# Substitutions in a minibinder against a Rhodobacterales STAS domain

The binder covered a mostly helical surface, bordered by loops, on a STAS domain-containing protein from Rhodobacterales. This surface mixed exposed leucines with polar side chains and backbone groups, and the 78-residue minibinder met it with its first and third helices.

Target sequence: MRIAKMTTETQKHTLDLPNAFADLDPLVAFLNASRDKAVEVDCSKVAVMPSRCLQLLLGAEQQWRSEGLGFSVTNVNEGCRKSLTLLGLEPNRFEDEETV

Starting binder sequence: QFFIKFFQQDFNLISRMIPALSEYMSEEAYKKLEKYRKELKRILDSKDPEENISKIISLINKIPSEISKVLEKVLKKQ

Co-folded model of the target and the binder:
Amino acid sequence: MRIAKMTTETQKHTLDLPNAFADLDPLVAFLNASRDKAVEVDCSKVAVMPSRCLQLLLGAEQQWRSEGLGFSVTNVNEGCRKSLTLLGLEPNRFEDEETV
Amino acid sequence: QFFIKFFQQDFNLISRMIPALSEYMSEEAYKKLEKYRKELKRILDSKDPEENISKIISLINKIPSEISKVLEKVLKKQ
């Protein structure tokens, strides 16, 4: 599906994180290359979300949204949710609207 | 120059993560992480945090490294 230009070009990166020590250079490179575009970060291959990865994602989310750009974290799996809970966040932190 | 606001955001996240993991770590590991967190807070709250930028960077890297060790133990059931 194609949408109007300004914030609709979505760049997608699939995180491949087999453990809590995984190399985050690919994620950093992707974010730097996508700074002026909407971003989707796919978590389908995450076994463990390292705390540094979470710091990067939360910082990027804030930066992109402050610039009026889309930023989403998708396909959050059980390994990612367990990591989020252990790190003090809601396991659905990156999912659709969470309202109580 | 440097980005004290950026380091403050990292500190805020770390301050939530340590107590969240406290039940999964030894008393010694918890005290170590709390010592690092308190030192980082002291530097960030000082009049000239920029004078200690290398220590800030060291602490910002040490804490997540220790947290990763706890995550691996818990998730692998070591």

All structures and outcomes here came from computation, and no affinity was measured. Each round was compared with the incumbent, the best design up to that point. Substitutions always refer to the binder.

## Round 1: Y24P

Binder Y24, in helix 1, rested against target L86. The predicted effect of proline was negative, and the variant could not be placed reliably on the target. Proline removes the aromatic ring and can disrupt a helix, either of which may have mattered.

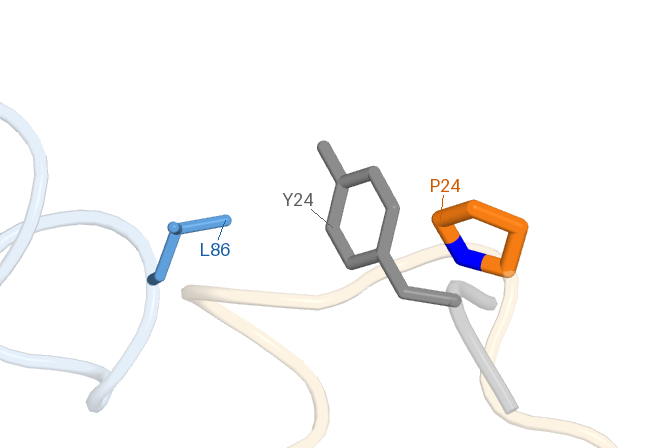
Y24P near target L86, overlaid on the earlier pose, with the old side chain gray, the new one orange and target residues blue. Only one of the repeated predictions is pictured each time, with dashes for its possible hydrogen bonds; some don't hold up in repeat predictions, and the text doesn't count them.

## Round 2: I60Y+L71M

In helix 3, the backbone of I60 hydrogen-bonded to target R52, while L71 touched target A20, L86 and L87. The pair was predicted to be harmful. No dependable binding arrangement emerged, and neither substitution could be blamed individually.

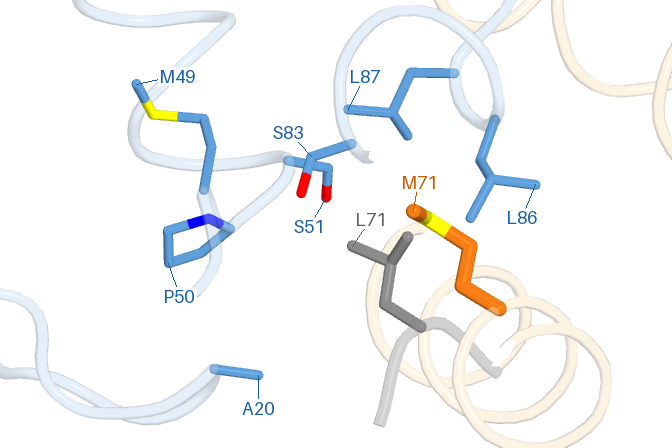
L71M with target A20, M49, P50, S51, S83, L86 and L87.

## Round 3: L21F+L71Y

Binder L21, in helix 1, and L71 both contacted target L86, with L71 also reaching target A20 and L87. Introducing the two aromatics had a negative predicted effect. The binder's position became uncertain, perhaps because one or both rings crowded the nonpolar contact.

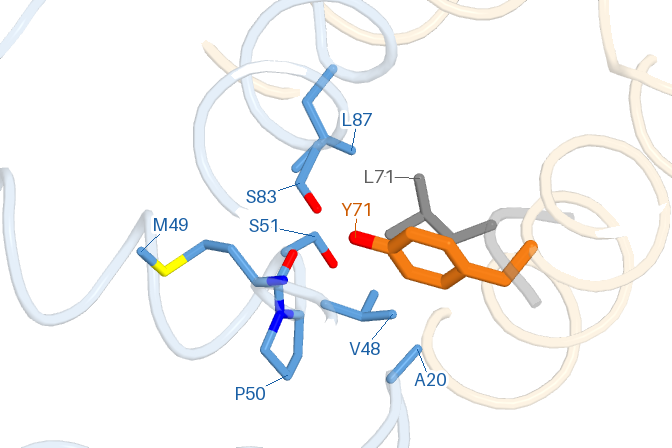
L71Y overlaid on the earlier pose, near target A20, V48, M49, P50, S51, S83 and L87.

## Round 4: S68D

S68, in helix 3, lay against target A20 and F21 and hydrogen-bonded to the A20 backbone. The predicted effect was strongly positive, and this variant became the incumbent. D68 instead sat against target P50 and S51, hydrogen-bonding to both the side chain and backbone of S51. A carboxylate suits the exposed backbone NH groups at the start of a helix, which probably explains the gain despite a lost hydrogen bond between binder D10 and target Q55.

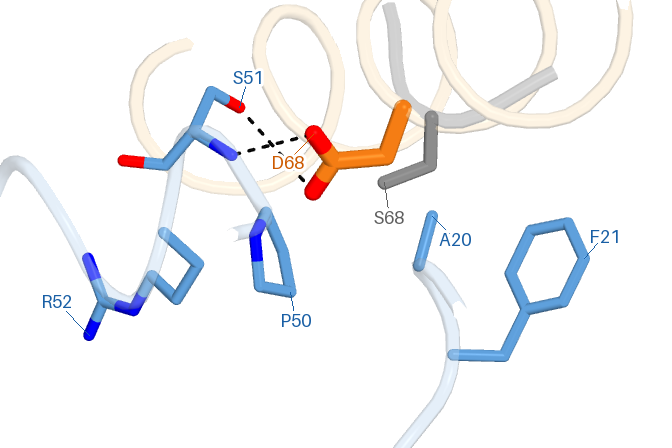
S68D with target A20, F21, P50, S51 and R52.

## Round 5: R16Y+E72W

R16, in helix 1, hydrogen-bonded to the backbone of target G88. E72, in helix 3, bonded to the backbone of target A20 and touched target N19 and F21. Together the substitutions were predicted to be harmful. Y16 only grazed target L87, while W72 spread over target N19, A20, F21 and V48. Both hydrogen bonds disappeared, and the added packing apparently did not compensate.

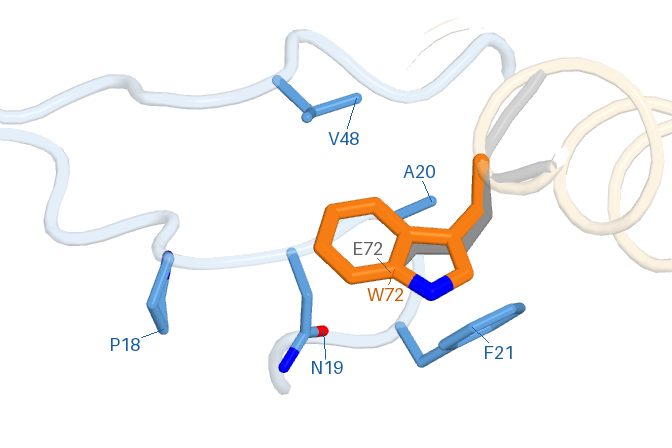
E72W with target P18, N19, A20, F21 and V48.

## Round 6: K69S+E72L

K69 and E72 both contacted target F21 from helix 3, and E72 also held the target A20 backbone. The predicted effect was negative. S69 scarcely reached target F21, L72 touched only that ring, and binder L75 lost contact with target S83. The E72 hydrogen bond was again missing, although the shortened side chain at 69 could also have contributed.

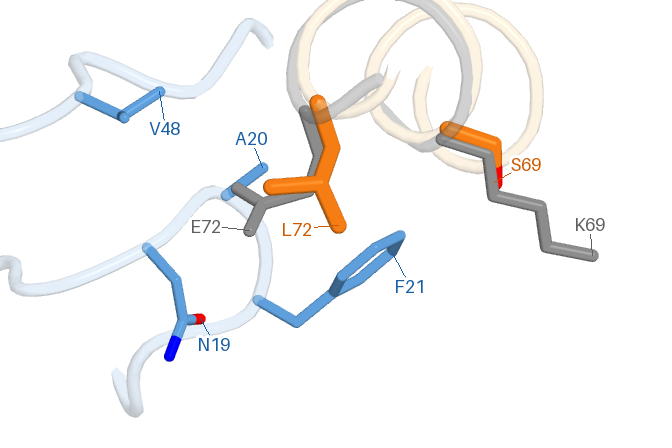
K69S+E72L with target N19, A20, F21 and V48.

## Round 7: V74I

V74, in helix 3, leaned on target L86. Isoleucine was predicted to be harmless but offered no clear gain, so valine stayed. I74 kept the same partner while contacts shifted elsewhere, suggesting room for either branched nonpolar residue.

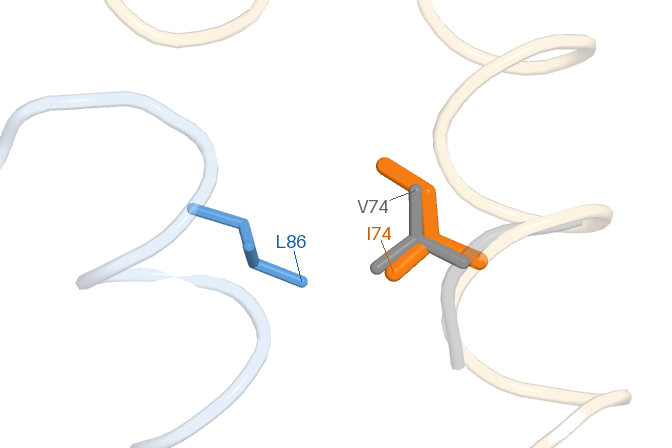
V74I beside target L86.

## Round 8: F2P+Q9L

In helix 1, F2 had no consistent target contact, and Q9 hydrogen-bonded to target Q62. The pair was predicted to be helpful and entered the incumbent. L9 settled against target L58, binder F6 gained contact with target Q63, and P2 remained off the interface. Leucine meeting leucine was a plausible source of the gain, but Q9L was not tested alone.

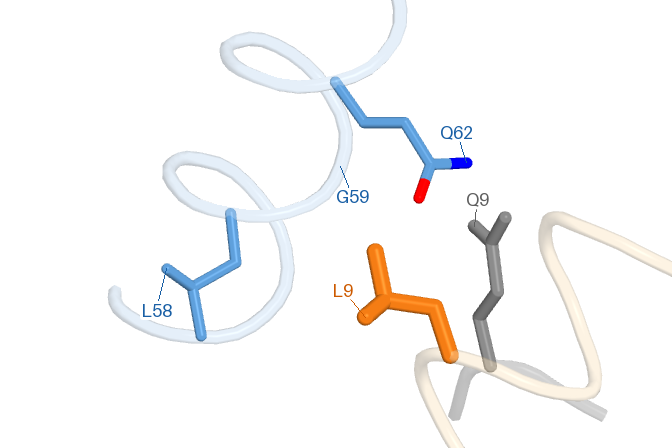
Q9L with target L58, G59 and Q62.

## Round 9: L21K

Binder L21 made a nonpolar contact with target L86. With lysine there, the predicted effect was strongly negative. The complex had no well-defined arrangement, possibly because a charged, flexible side chain could not replace leucine's close fit.

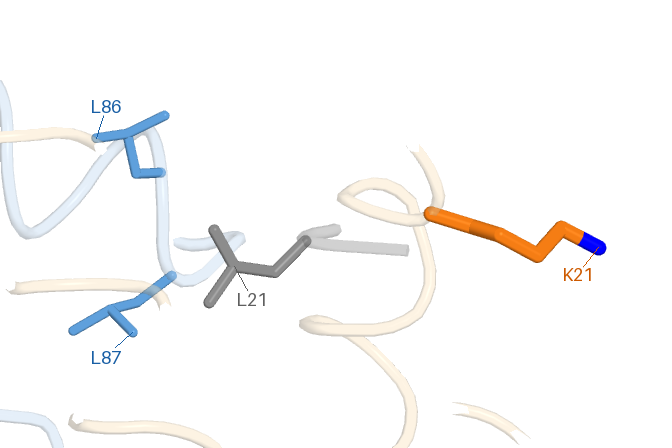
L21K overlaid on the earlier pose, near target L86 and L87.

## Round 10: A20Y

Binder A20, in helix 1, lightly brushed target L86, L87 and G88. Tyrosine was predicted to be very harmful. Y20 lay against target G88, but binder R16 lost its hydrogen bond to that residue and binder L71 lost contact with target V48. The larger side chain may have displaced the binder from this loop.

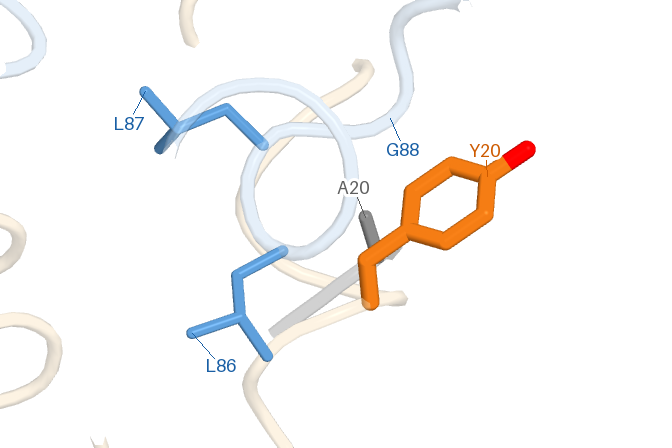
Binder A20Y with target L86, L87 and G88.

## Round 11: L21Y

Tyrosine next replaced binder L21, the neighbor of target L86. The predicted effect was sharply negative. As with lysine, no trustworthy placement was found, suggesting that leucine's shape and nonpolar character mattered, whether for the interface or for the binder's own fold.

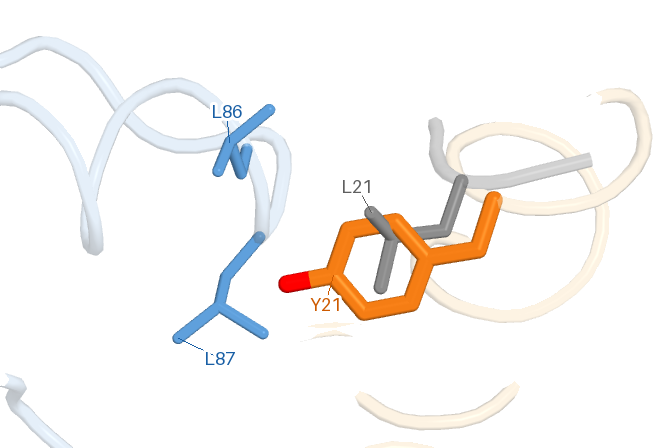
L21Y with target L86 and L87.

## Round 12: D10G+D68E

D10, in helix 1, was in marginal contact with target Q55, while D68 touched target P50 and hydrogen-bonded to target S51. This combination was predicted to be harmful. G10 remained marginal. E68 kept the bonds to S51 and also reached target A20, F21 and the R52 backbone, but binder P64 lost its backbone bond to target S51. The longer acid may have shifted the fit, or glycine may have weakened helix 1.

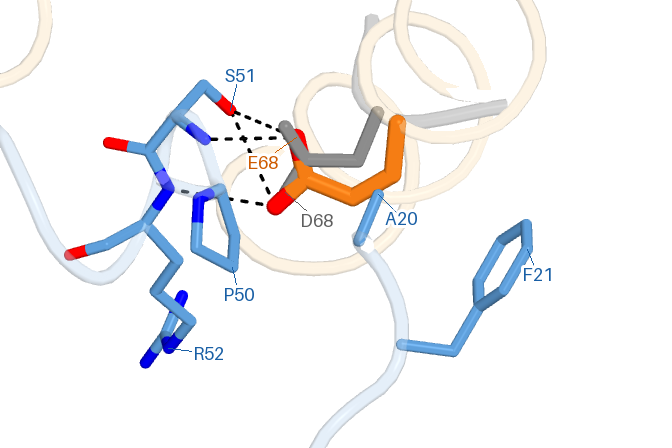
D68E with target A20, F21, P50, S51 and R52.

## Round 13: L71Y

In the incumbent, L71 nestled among target V48, L86 and L87. Tyrosine alone had a large negative predicted effect. Y71 formed hydrogen bonds to target S83 and the target M49 backbone, yet binder Y24, P64 and D68 lost contacts with target L86, S51 and P50, respectively. The ring probably fitted only at the expense of the surrounding interface.

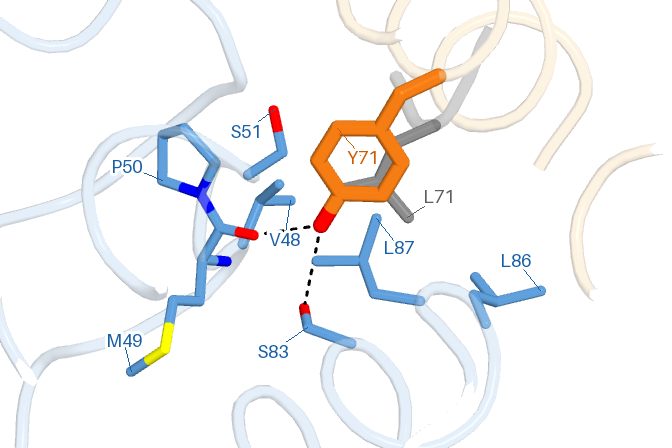
L71Y with target V48, M49, P50, S51, S83, L86 and L87.

## Round 14: F6Q+A20E

In helix 1, F6 touched target Q63, and binder A20 skimmed target L86 through G88. The predicted effect was negative. Q6 made no lasting contact, E20 pressed against target L87 and G88, and binder L13 lost target L54. Either the missing ring or a larger, charged residue beside a nonpolar patch could have been responsible.

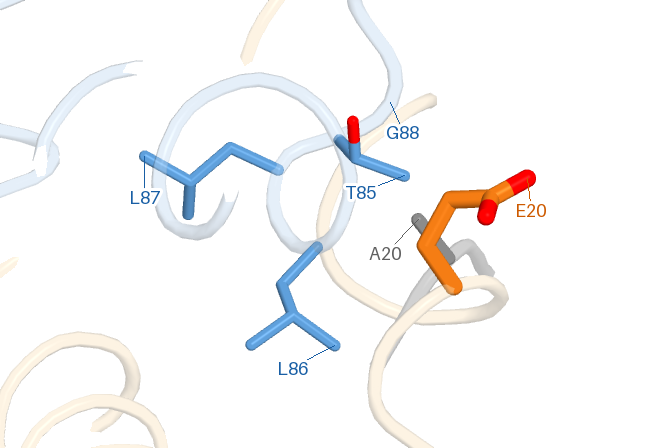
Binder A20E with target T85, L86, L87 and G88.

## Round 15: L21M+D68Y

Binder L21 adjoined target L86, and D68 was hydrogen-bonded to target S51. Replacing both was predicted to be very harmful, leaving the binding geometry unresolved. Loss of the carboxylate was a likely factor, but position 21 had also proved sensitive.

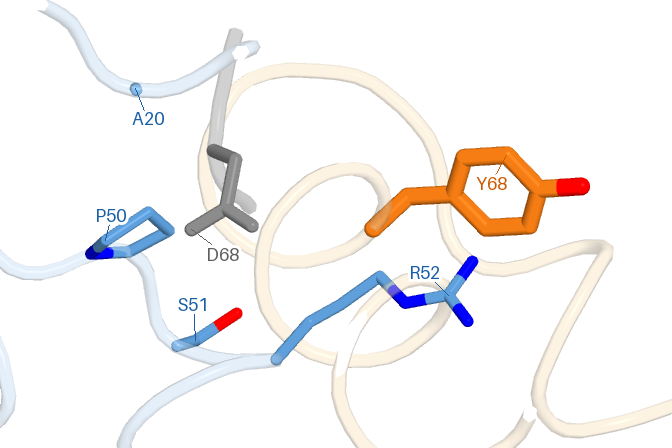
D68Y overlaid on the earlier pose, near target A20, P50, S51 and R52.

## Round 16: I14R

I14, in helix 1, only just reached target Q55. Arginine's predicted effect was strongly negative. R14 hydrogen-bonded to target S51, while binder P64 lost its backbone bond to that serine and binder F6 and L13 lost target Q63 and L54. Arginine may have intruded on an already well-satisfied polar site.

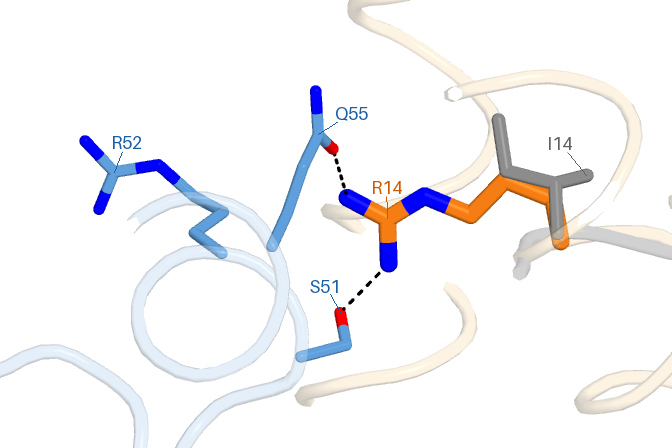
I14R with target S51, R52 and Q55.

## Round 17: D10S

D10 had only a faint contact with target Q55. Serine was predicted to be helpful and was retained. S10 sat against Q55 and hydrogen-bonded to it, while binder P64 gained packing with target S51 and binder F6 lost target Q63. The small, neutral hydroxyl probably matched the glutamine better in this arrangement.

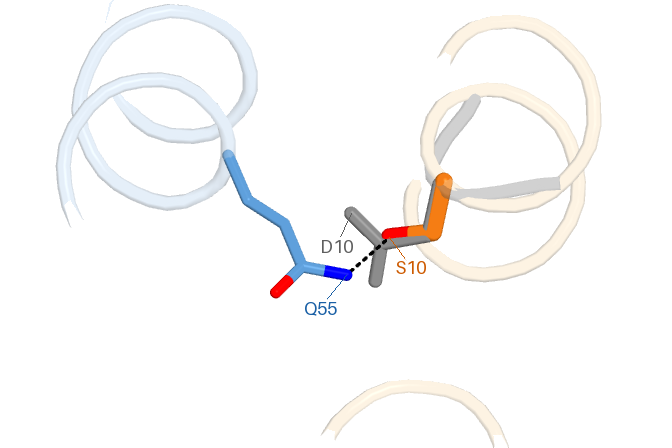
D10S beside target Q55.

## The final design and the target's preferences

The best design carried F2P+Q9L+D10S+S68D. Its interface was modelled with confidence, and it was predicted to be far better than the start.

Final binder sequence: QPFIKFFQLSFNLISRMIPALSEYMSEEAYKKLEKYRKELKRILDSKDPEENISKIISLINKIPSEIDKVLEKVLKKQ

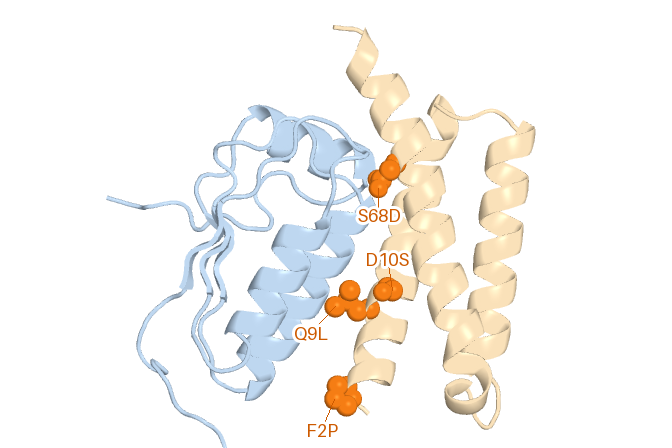
The final complex, with the target pale blue, the binder pale orange and side chains differing from the start as orange spheres.

The predictions favored aspartate at binder position 68, hydrogen-bonded to target S51 and the backbone of S51 and R52, and serine at position 10, facing target Q55. They also supported nonpolar cover of the target's leucines: binder L9 and L13 at target L58, and binder M17, L21, Y24, L71, V74 and L75 around target L86 and L87. Leucine was preferred at 21 and 71, whereas 74 accepted valine or isoleucine. Binder R16 and E72, which bonded to the backbone of target G88 and A20, appeared worth keeping, although they were changed only in pairs.

The predictions disfavored tyrosine at binder positions 20, 21 and 71, lysine at 21, arginine at 14 and proline at 24. New hydrogen bonds or extra bulk tended to be poor trades when they disturbed the existing fit around target S51 and L86.